A nanobody against a bacterial SAM-dependent methyltransferase

The surface covered by this nanobody was a largely helical face of a bacterial SAM-dependent methyltransferase. One helix near the enzyme's C-terminus formed much of it, presenting a low stretch of proline, glycine and alanine followed by larger hydrophobic and charged side chains. Other helical segments and loops near the N-terminus completed the site.

Target sequence: MKRPEFLVDFSEAVAATPREGLPDSPSFQRNHRPILDVLNPWLAGRAGDVVEIGSGTGQHLVAFAEALPGLTWWPSDPSAEHVAIIARRRSAGAPVNVMPPVLLDAAGDDWQFGTGGRPPAAGLAAMLCINVLHIAPWPVTGGLMRGASRHLAPDGCLFVYGPFKRDGVHTSPGNAAFDESLRARNPDWGVRDVAEVEAEANRAGLQLAETRSMPANNLTLVFQARA

Starting nanobody sequence: QVQLVESGGGLVQAGGSLRLSCAASGFTVSDFSMNWFRRAPGKEREFVAAIVSKSGRTFYTDSVQGRFTISRDHAKNTVSLQMNSLRPEDTAVYYCAAIGLRGIFMLEYWGQGTRVTVSA

Here is the predicted structure of the unmutated complex.
Amino acid sequence: MKRPEFLVDFSEAVAATPREGLPDSPSFQRNHRPILDVLNPWLAGRAGDVVEIGSGTGQHLVAFAEALPGLTWWPSDPSAEHVAIIARRRSAGAPVNVMPPVLLDAAGDDWQFGTGGRPPAAGLAAMLCINVLHIAPWPVTGGLMRGASRHLAPDGCLFVYGPFKRDGVHTSPGNAAFDESLRARNPDWGVRDVAEVEAEANRAGLQLAETRSMPANNLTLVFQARA
Amino acid sequence: QVQLVESGGGLVQAGGSLRLSCAASGFTVSDFSMNWFRRAPGKEREFVAAIVSKSGRTFYTDSVQGRFTISRDHAKNTVSLQMNSLRPEDTAVYYCAAIGLRGIFMLEYWGQGTRVTVSA
């Protein structure tokens, strides 16, 4: 039996979701296990802090916090509405290693980490960015890379998951259709090219350490500080 | 509240045709990119066809280009997939999906699927 699909208008999601009016993302249901499988070799048994950029519903962060309890997990999002949803999800029984959500626009140059109620300024074990870069303006990519460079531990990793082009070419006609729908909604959105994302990472002092193929023609890109 | 219900699947001989239909309720089909995916036994779901919400532009996976046609009917609030020149490798469960954005949230709705079997 297939999972029910819900219309999720997160500003109005309270009455229609199965878990105390909290939204349920179908993409989370499909991709959280494959993403966790990528994280495990890098993060299993590790201590420290992890920040998620653009946490949306907060479902990924809560699931990963359950699976990797030795880490402290910080949700963040540029939308006050999303921050409120994540705070409700946290209060509704999230593990104790999930911190209060942080309002954060990754395109900015000052994330105010290191102040009370926000992630540590340095030494992060990891940063996660799941399904963000294609539904955000391009400057978010550069801001993410600069922020990762500032805040990751020397052996920390940035994980970026989503659809991507390779060398200007979509990896599937489904991604091409999706890209057109994004651009029709906002001309600043769109499926990004791995080489262009990697170039932003390189400018910030990071290198692409791994590209992992994911279900549904998605990729996970793993970035680390340059050696 | 939101439902997608596929119909029109069945058994057909190679070279034949089928028309799949997807009835939508709880939203208007023109507000979403409407998609058909399929899953053959032992394989991941794969993209088949899409009709983009605003432009009405259509996209197809290479193996069905020229044989399959996606269309939508605003009056009936349905999406259809006309499948011609069917081949045994088109055997799969076919899923209707609605994909769109509300604000910055990605919304996805999926039907239960309808089985298509193409015999040699």

Residues are numbered sequentially along each chain, without an antibody numbering scheme. All structures and outcomes here came from computational prediction, and none from a laboratory assay.

In the starting model, the nanobody's framework residue Phe47 lay on target Pro173 and Gly174. CDR2 continued along the same helix, with Phe59 on target Ala176, Ala177 and Glu180, Arg57 in a salt bridge with that glutamate, and Val52 against target Ser181. From CDR3, Leu101 met target Arg185 and Trp189, Met106 met target Phe178, Ile104 and Phe105 rested on target His82, and Glu108 paired with target Arg30. Each round introduced mutations into the working design, meaning the best variant up to that point, and was judged against it.

Round 1 combined Val52Tyr in CDR2 with Arg102Leu in CDR3. Predicted binding was greatly reduced, and neither mutation was kept. Val52 had fitted against target Ser181, while Arg102 had only grazed target Asp9. The variant could not be placed on the target with confidence, so its contacts could not be read. A tyrosine ring may have been too large for the space beside the helix, but the paired mutations left the cause open.

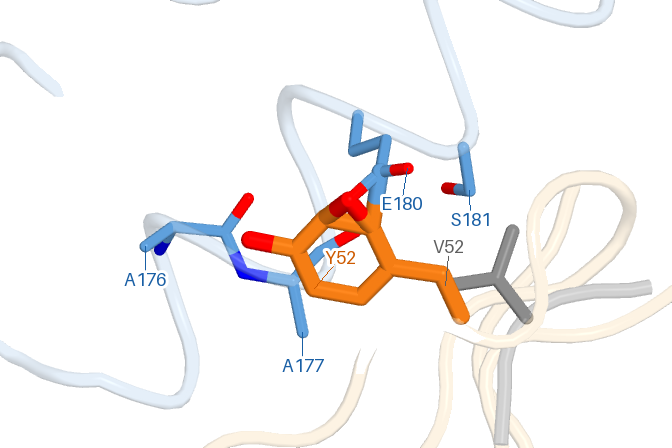
Val52Tyr beside target Ala176, Ala177, Glu180 and Ser181, with the old side chain in gray, the new one in orange and target residues in blue. Only one of the repeated predictions is pictured each time, with dashes for its possible hydrogen bonds; the text counts only contacts that most of the models share.

In round 2, the CDR2 mutation Phe59Leu scored far below the working design and was discarded. The phenylalanine had spanned target Ala176, Ala177 and Glu180, and with leucine the prediction gave no reliable arrangement of the complex. Alanines leave a helix surface fairly flat, and a broad aromatic ring probably covered this patch in a way that a smaller, branched side chain could not.

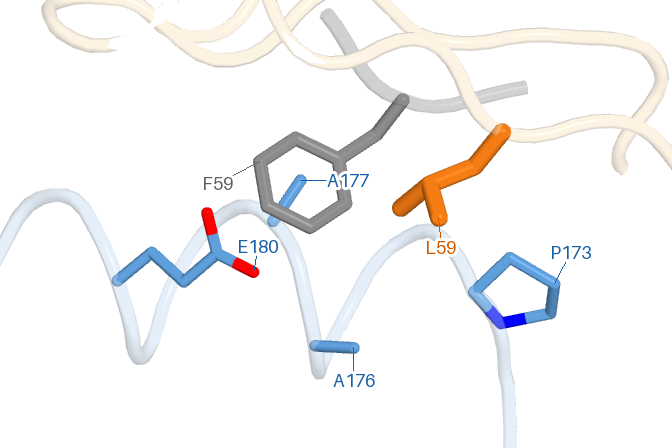
Phe59Leu with target Pro173, Ala176, Ala177 and Glu180.

Round 3 introduced Leu107Arg in CDR3. The predicted effect was positive, and the variant became the working design. Leucine had lain against target Leu7 and Val8, whereas arginine made only marginal contact with target Asp24. The nanobody shifted, its Asp31 gaining a backbone hydrogen bond to target Arg185, and its Ile104 gaining contact with target Glu81 and a backbone hydrogen bond to target His82. A positive charge near an aspartate may have helped, but no salt bridge appeared there, and the benefit could equally have come from the repositioning.

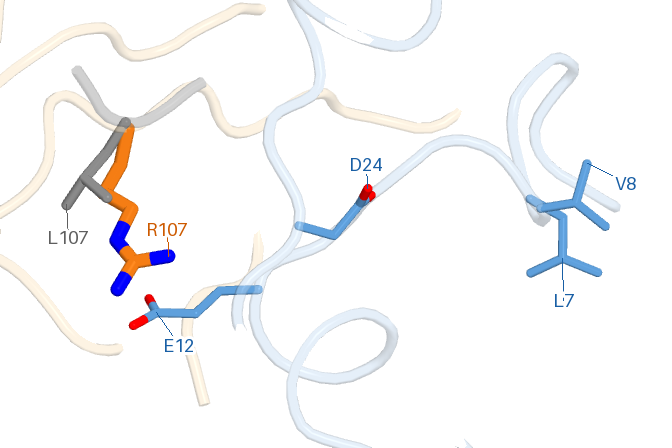
Leu107Arg among target Leu7, Val8, Glu12 and Asp24.

Two CDR2 mutations, Ser53Ala and Ser55Gly, made up round 4. Predicted binding was essentially unchanged, so the working design kept both serines. Ser53 had brushed target Ser181, Ala184 and Arg185, and Ser55 had just reached target Glu180. Their replacements held no consistent contact, and in the adjusted complex the nanobody's Arg57 no longer packed against target Glu180. The two hydroxyl groups appeared to contribute little at this stage.

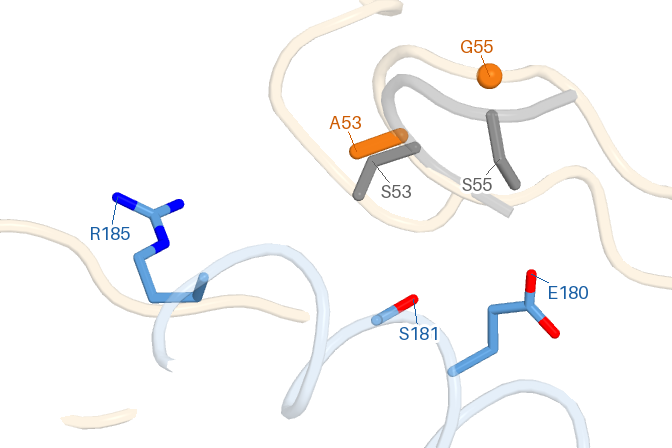
Ser53Ala and Ser55Gly near target Glu180, Ser181 and Arg185.

Round 5 tested Gly100Tyr in CDR3, which had a strongly negative predicted effect and was dropped. Glycine had made slight contact with target Arg185. Tyrosine found no lasting partner, the nanobody moved, and the backbone hydrogen bond between its Asp31 and target Arg185 disappeared. Glycine takes up little room and permits backbone angles that other residues disfavor, and either property may have mattered to the shape of this loop.

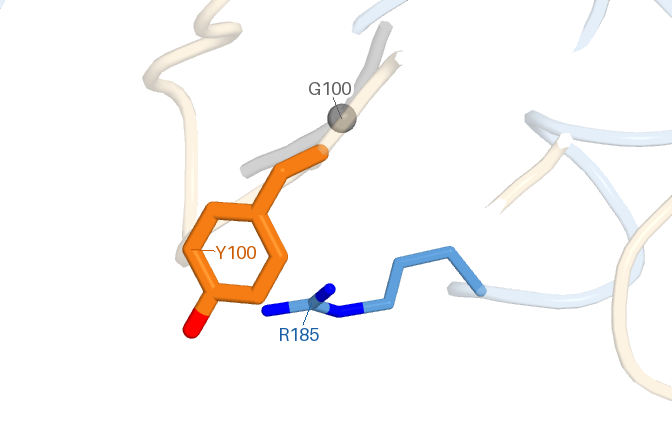
Gly100Tyr shown with target Arg185.

Round 6 paired Ser55Tyr in CDR2 with Arg107Gly in CDR3. The variant scored far below the working design and was set aside. The light contacts of Ser55 with target Glu180 and of Arg107 with target Asp24 gave way to no stable contact at either position. As the complex rearranged, the nanobody's Ile104 lost its backbone hydrogen bond to target His82, and its Phe105 came away from target Gly56 and Thr57. Added bulk in CDR2, a more flexible CDR3, or both could have been responsible.

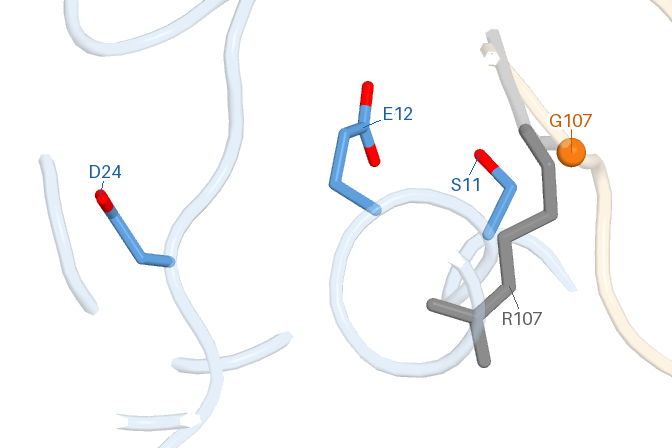
Arg107Gly with target Ser11, Glu12 and Asp24.

In round 7, Leu101Phe was accompanied by Arg107Leu, both in CDR3. Predicted binding improved, and the pair was carried forward. Leu101 had been resting on target Arg185, while phenylalanine reached target Leu182 and Trp189 as well. Position 107 gave up its faint contact with target Asp24 and found no regular substitute. With the accompanying shift, the nanobody's Gly103 formed a backbone hydrogen bond to target Arg185 and its Met106 settled on target Phe178, although the contacts gained in round 3 were lost.

Because position 107 was leucine again, this design differed from the starting sequence only by Phe101, which therefore accounted for its advantage over the start. An aromatic ring plausibly suited a site made of a leucine, a tryptophan and the long side chain of an arginine.

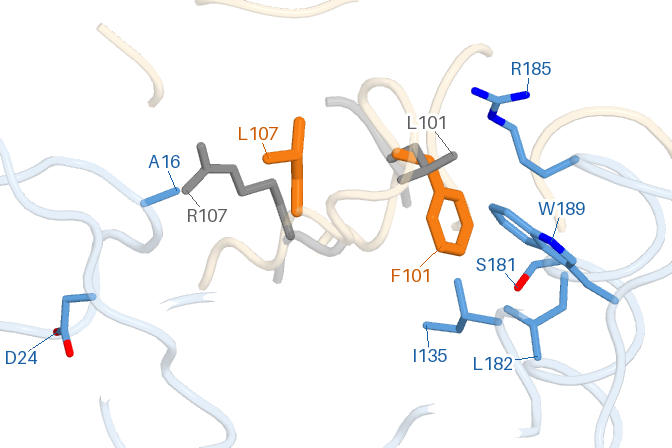
Leu101Phe and Arg107Leu with target residues including Asp24, Leu182, Arg185 and Trp189.

Round 8 made the CDR1 mutation Ser33Gly, which reduced predicted binding and was not retained. Both serine and glycine made only glancing contact with target Ser181, but the nanobody moved and its Val52 lost its packing against that residue. The contacts at position 33 itself did not explain the result. Removing the side chain may have loosened the support for neighboring CDR2.

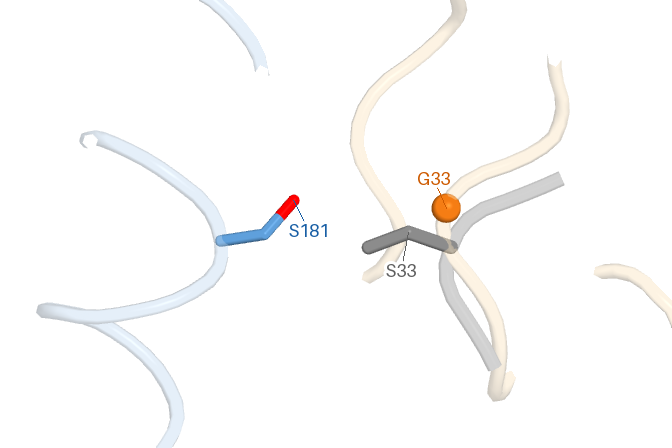
Ser33Gly beside target Ser181.

Ala50Ile, at the base of CDR2, followed in round 9. Its predicted effect was large and negative, and alanine stayed. The alanine had scarcely reached target Ala177, whereas isoleucine pressed against it and the binding geometry changed. A fuller contact thus accompanied a poorer design. The branched side chain may have acted as a wedge where the helix needed to approach closely.

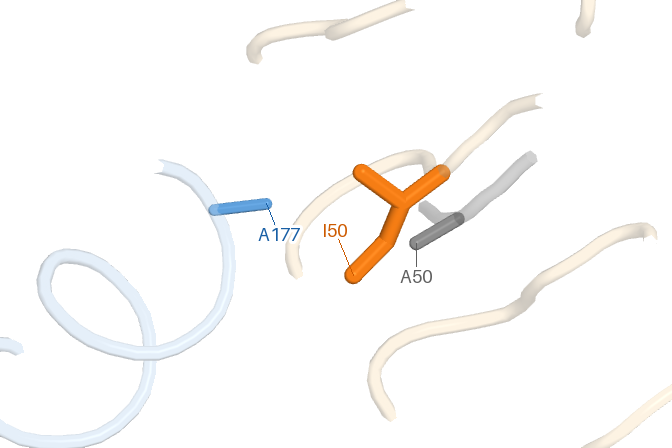
Ala50Ile beside target Ala177.

Round 10 examined Phe101His in CDR3. Predicted binding was sharply reduced, and the working design kept phenylalanine. Histidine still lay on target Trp189 but no longer on target Leu182 or Arg185, and a new contact between the nanobody's Phe105 and target Asp9 in the shifted complex did not compensate. The smaller, more polar ring was probably a poor match for this site, which seemed to call for nonpolar surface as well as a flat shape.

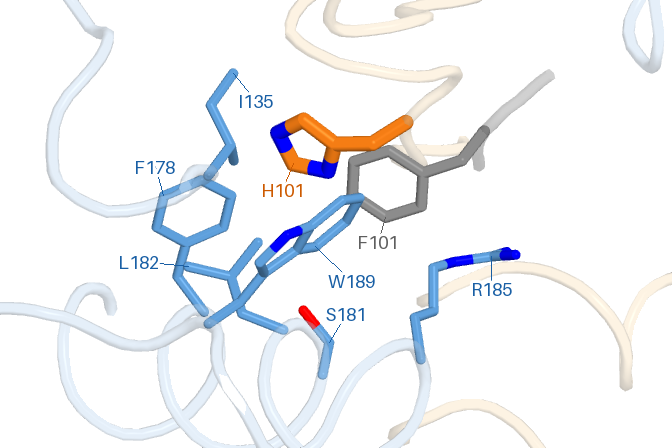
Phe101His among target Ile135, Phe178, Ser181, Leu182, Arg185 and Trp189.

With Arg102Ser in CDR3, round 11 scored about level with the working design, which remained as it was. Neither residue engaged the target consistently, although the nanobody's placement altered. The arginine thus appeared dispensable here. This made Val52Tyr the likelier cause of the loss in round 1, though leucine at position 102 was never tested alone.

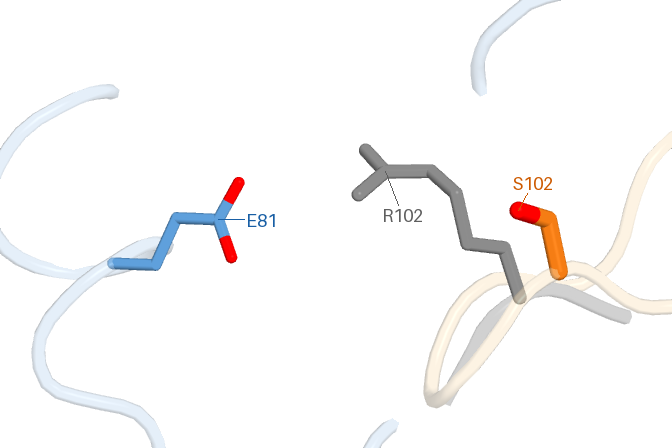
Arg102Ser shown with target Glu81.

Round 12 brought Ser33Leu into CDR1. The variant scored above the working design and replaced it. Where serine had only skimmed target Ser181, leucine packed against target Ala177, Phe178 and Ser181, with some adjustment of the complex. These residues lie together on one side of the helix, and leucine probably filled a partly hydrophobic gap over them. The order at this position, with glycine below serine and serine below leucine, agreed with that reading.

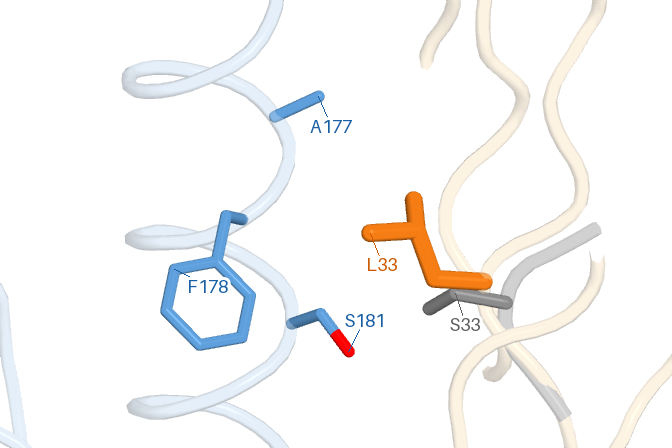
Ser33Leu with target Ala177, Phe178 and Ser181.

Round 13 joined Leu33Ser in CDR1 to Val52Leu in CDR2. The predicted effect was negative, and both were rejected. Position 33 fell back from its broad contact to a slight touch on target Ser181. Leu52 lay on target Ala177 and Glu180, where valine had lain on target Glu180 and Ser181, and the shift cost the nanobody's Ser55 a hydrogen bond it had by then formed with target Glu180. In light of round 12, the loss of Leu33 was a sufficient explanation, without any need to blame Leu52.

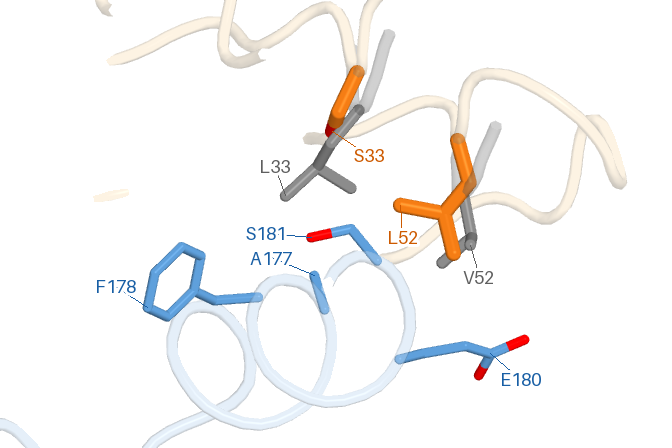
Val52Leu and Leu33Ser near target Ala177, Phe178, Glu180 and Ser181.

In round 14, Val52Leu was combined with Ile104Gly in CDR3. Predicted binding stayed about the same, and the working design was retained. Leu52 preserved valine's contacts with target Glu180 and Ser181, while Gly104 kept only a trace of isoleucine's packing on target His82. The nanobody moved, and its Ser55 again lost the hydrogen bond to target Glu180. Unless opposing effects cancelled, position 52 tolerated a slightly larger aliphatic residue and the Ile104 side chain added little.

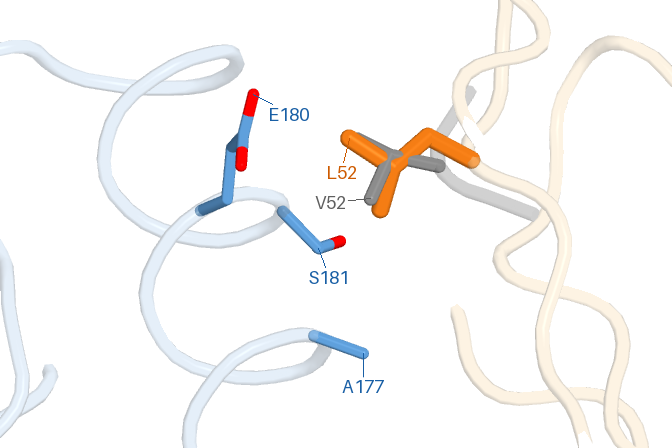
Val52Leu beside target Ala177, Glu180 and Ser181.

Round 15 tested Val52Ile in CDR2 together with Glu108Asp in CDR3. The predicted effect was roughly neutral, and neither was adopted. Isoleucine covered target Glu180 and Ser181 as valine had. The shorter aspartate maintained the salt bridge with target Arg30 but gave up glutamate's contact with target Pro26. Elsewhere in the shifted nanobody, Ile104 gained a backbone hydrogen bond to target His82 and Phe105 reached target Pro23 and Gly56, while Ser55 lost its bond to target Glu180 and Phe101 left target Leu182. These gains and losses may have balanced.

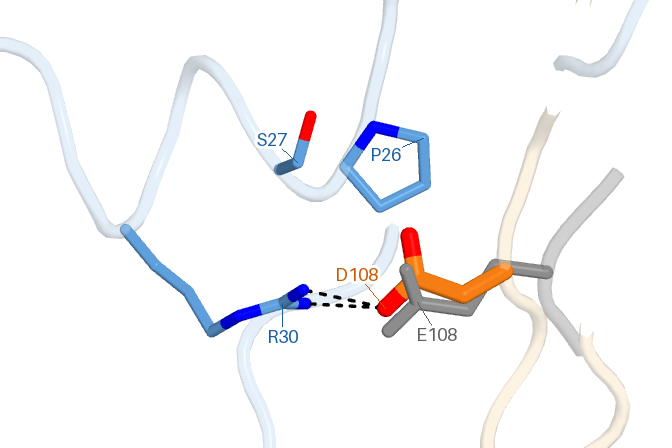
Glu108Asp with target Pro26, Ser27 and Arg30.

The best design overall was the one from round 12. It differed from the start by Ser33Leu and Leu101Phe, scored far above it, and had a confidently predicted interface.

Final nanobody sequence: QVQLVESGGGLVQAGGSLRLSCAASGFTVSDFLMNWFRRAPGKEREFVAAIVSKSGRTFYTDSVQGRFTISRDHAKNTVSLQMNSLRPEDTAVYYCAAIGFRGIFMLEYWGQGTRVTVSA

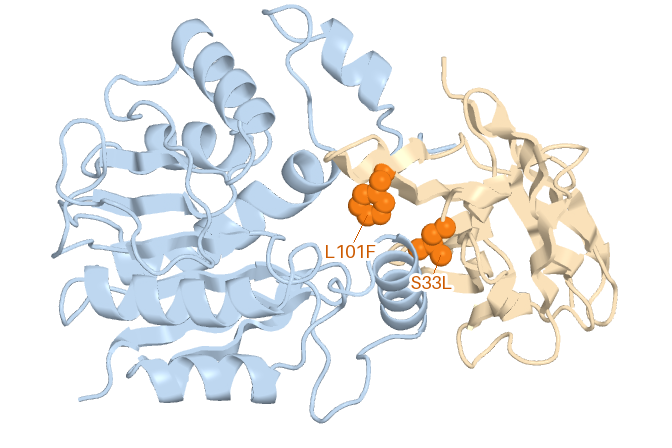
The whole final complex, with the target in pale blue, the nanobody in pale orange and the side chains of Ser33Leu and Leu101Phe as orange spheres.

Taken together, the predictions favored a binder that laid well-fitted hydrophobic side chains along the target from Pro173 to Trp189. The clearest preferences were for phenylalanine at nanobody position 59 over target Ala176 and Ala177, leucine at 33 against target Ala177, Phe178 and Ser181, and phenylalanine at 101 against target Leu182, Arg185 and Trp189. Valine, leucine and isoleucine all appeared acceptable at nanobody position 52. The nanobody's Phe47, Ile99 and Met106 extended the hydrophobic contact, and salt bridges joined its Arg57 to target Glu180 and an acidic residue at 108 to target Arg30, although the need for these interactions was not tested directly. The nanobody's side chains at 53, 102 and 104 seemed to matter less, and arginine at 107 helped in one background but was absent from the best design.

The predictions disfavored leucine at nanobody position 59, histidine at 101, glycine at 33, and bulky replacements for Ala50 or Gly100. Tyrosine at 52 or 55, leucine at 102 and glycine at 107 were also suspect, though each was seen only alongside another mutation. Added size improved predicted binding at 33 and 101, where the helix appeared to leave room, while positions 50 and 100 were better left small.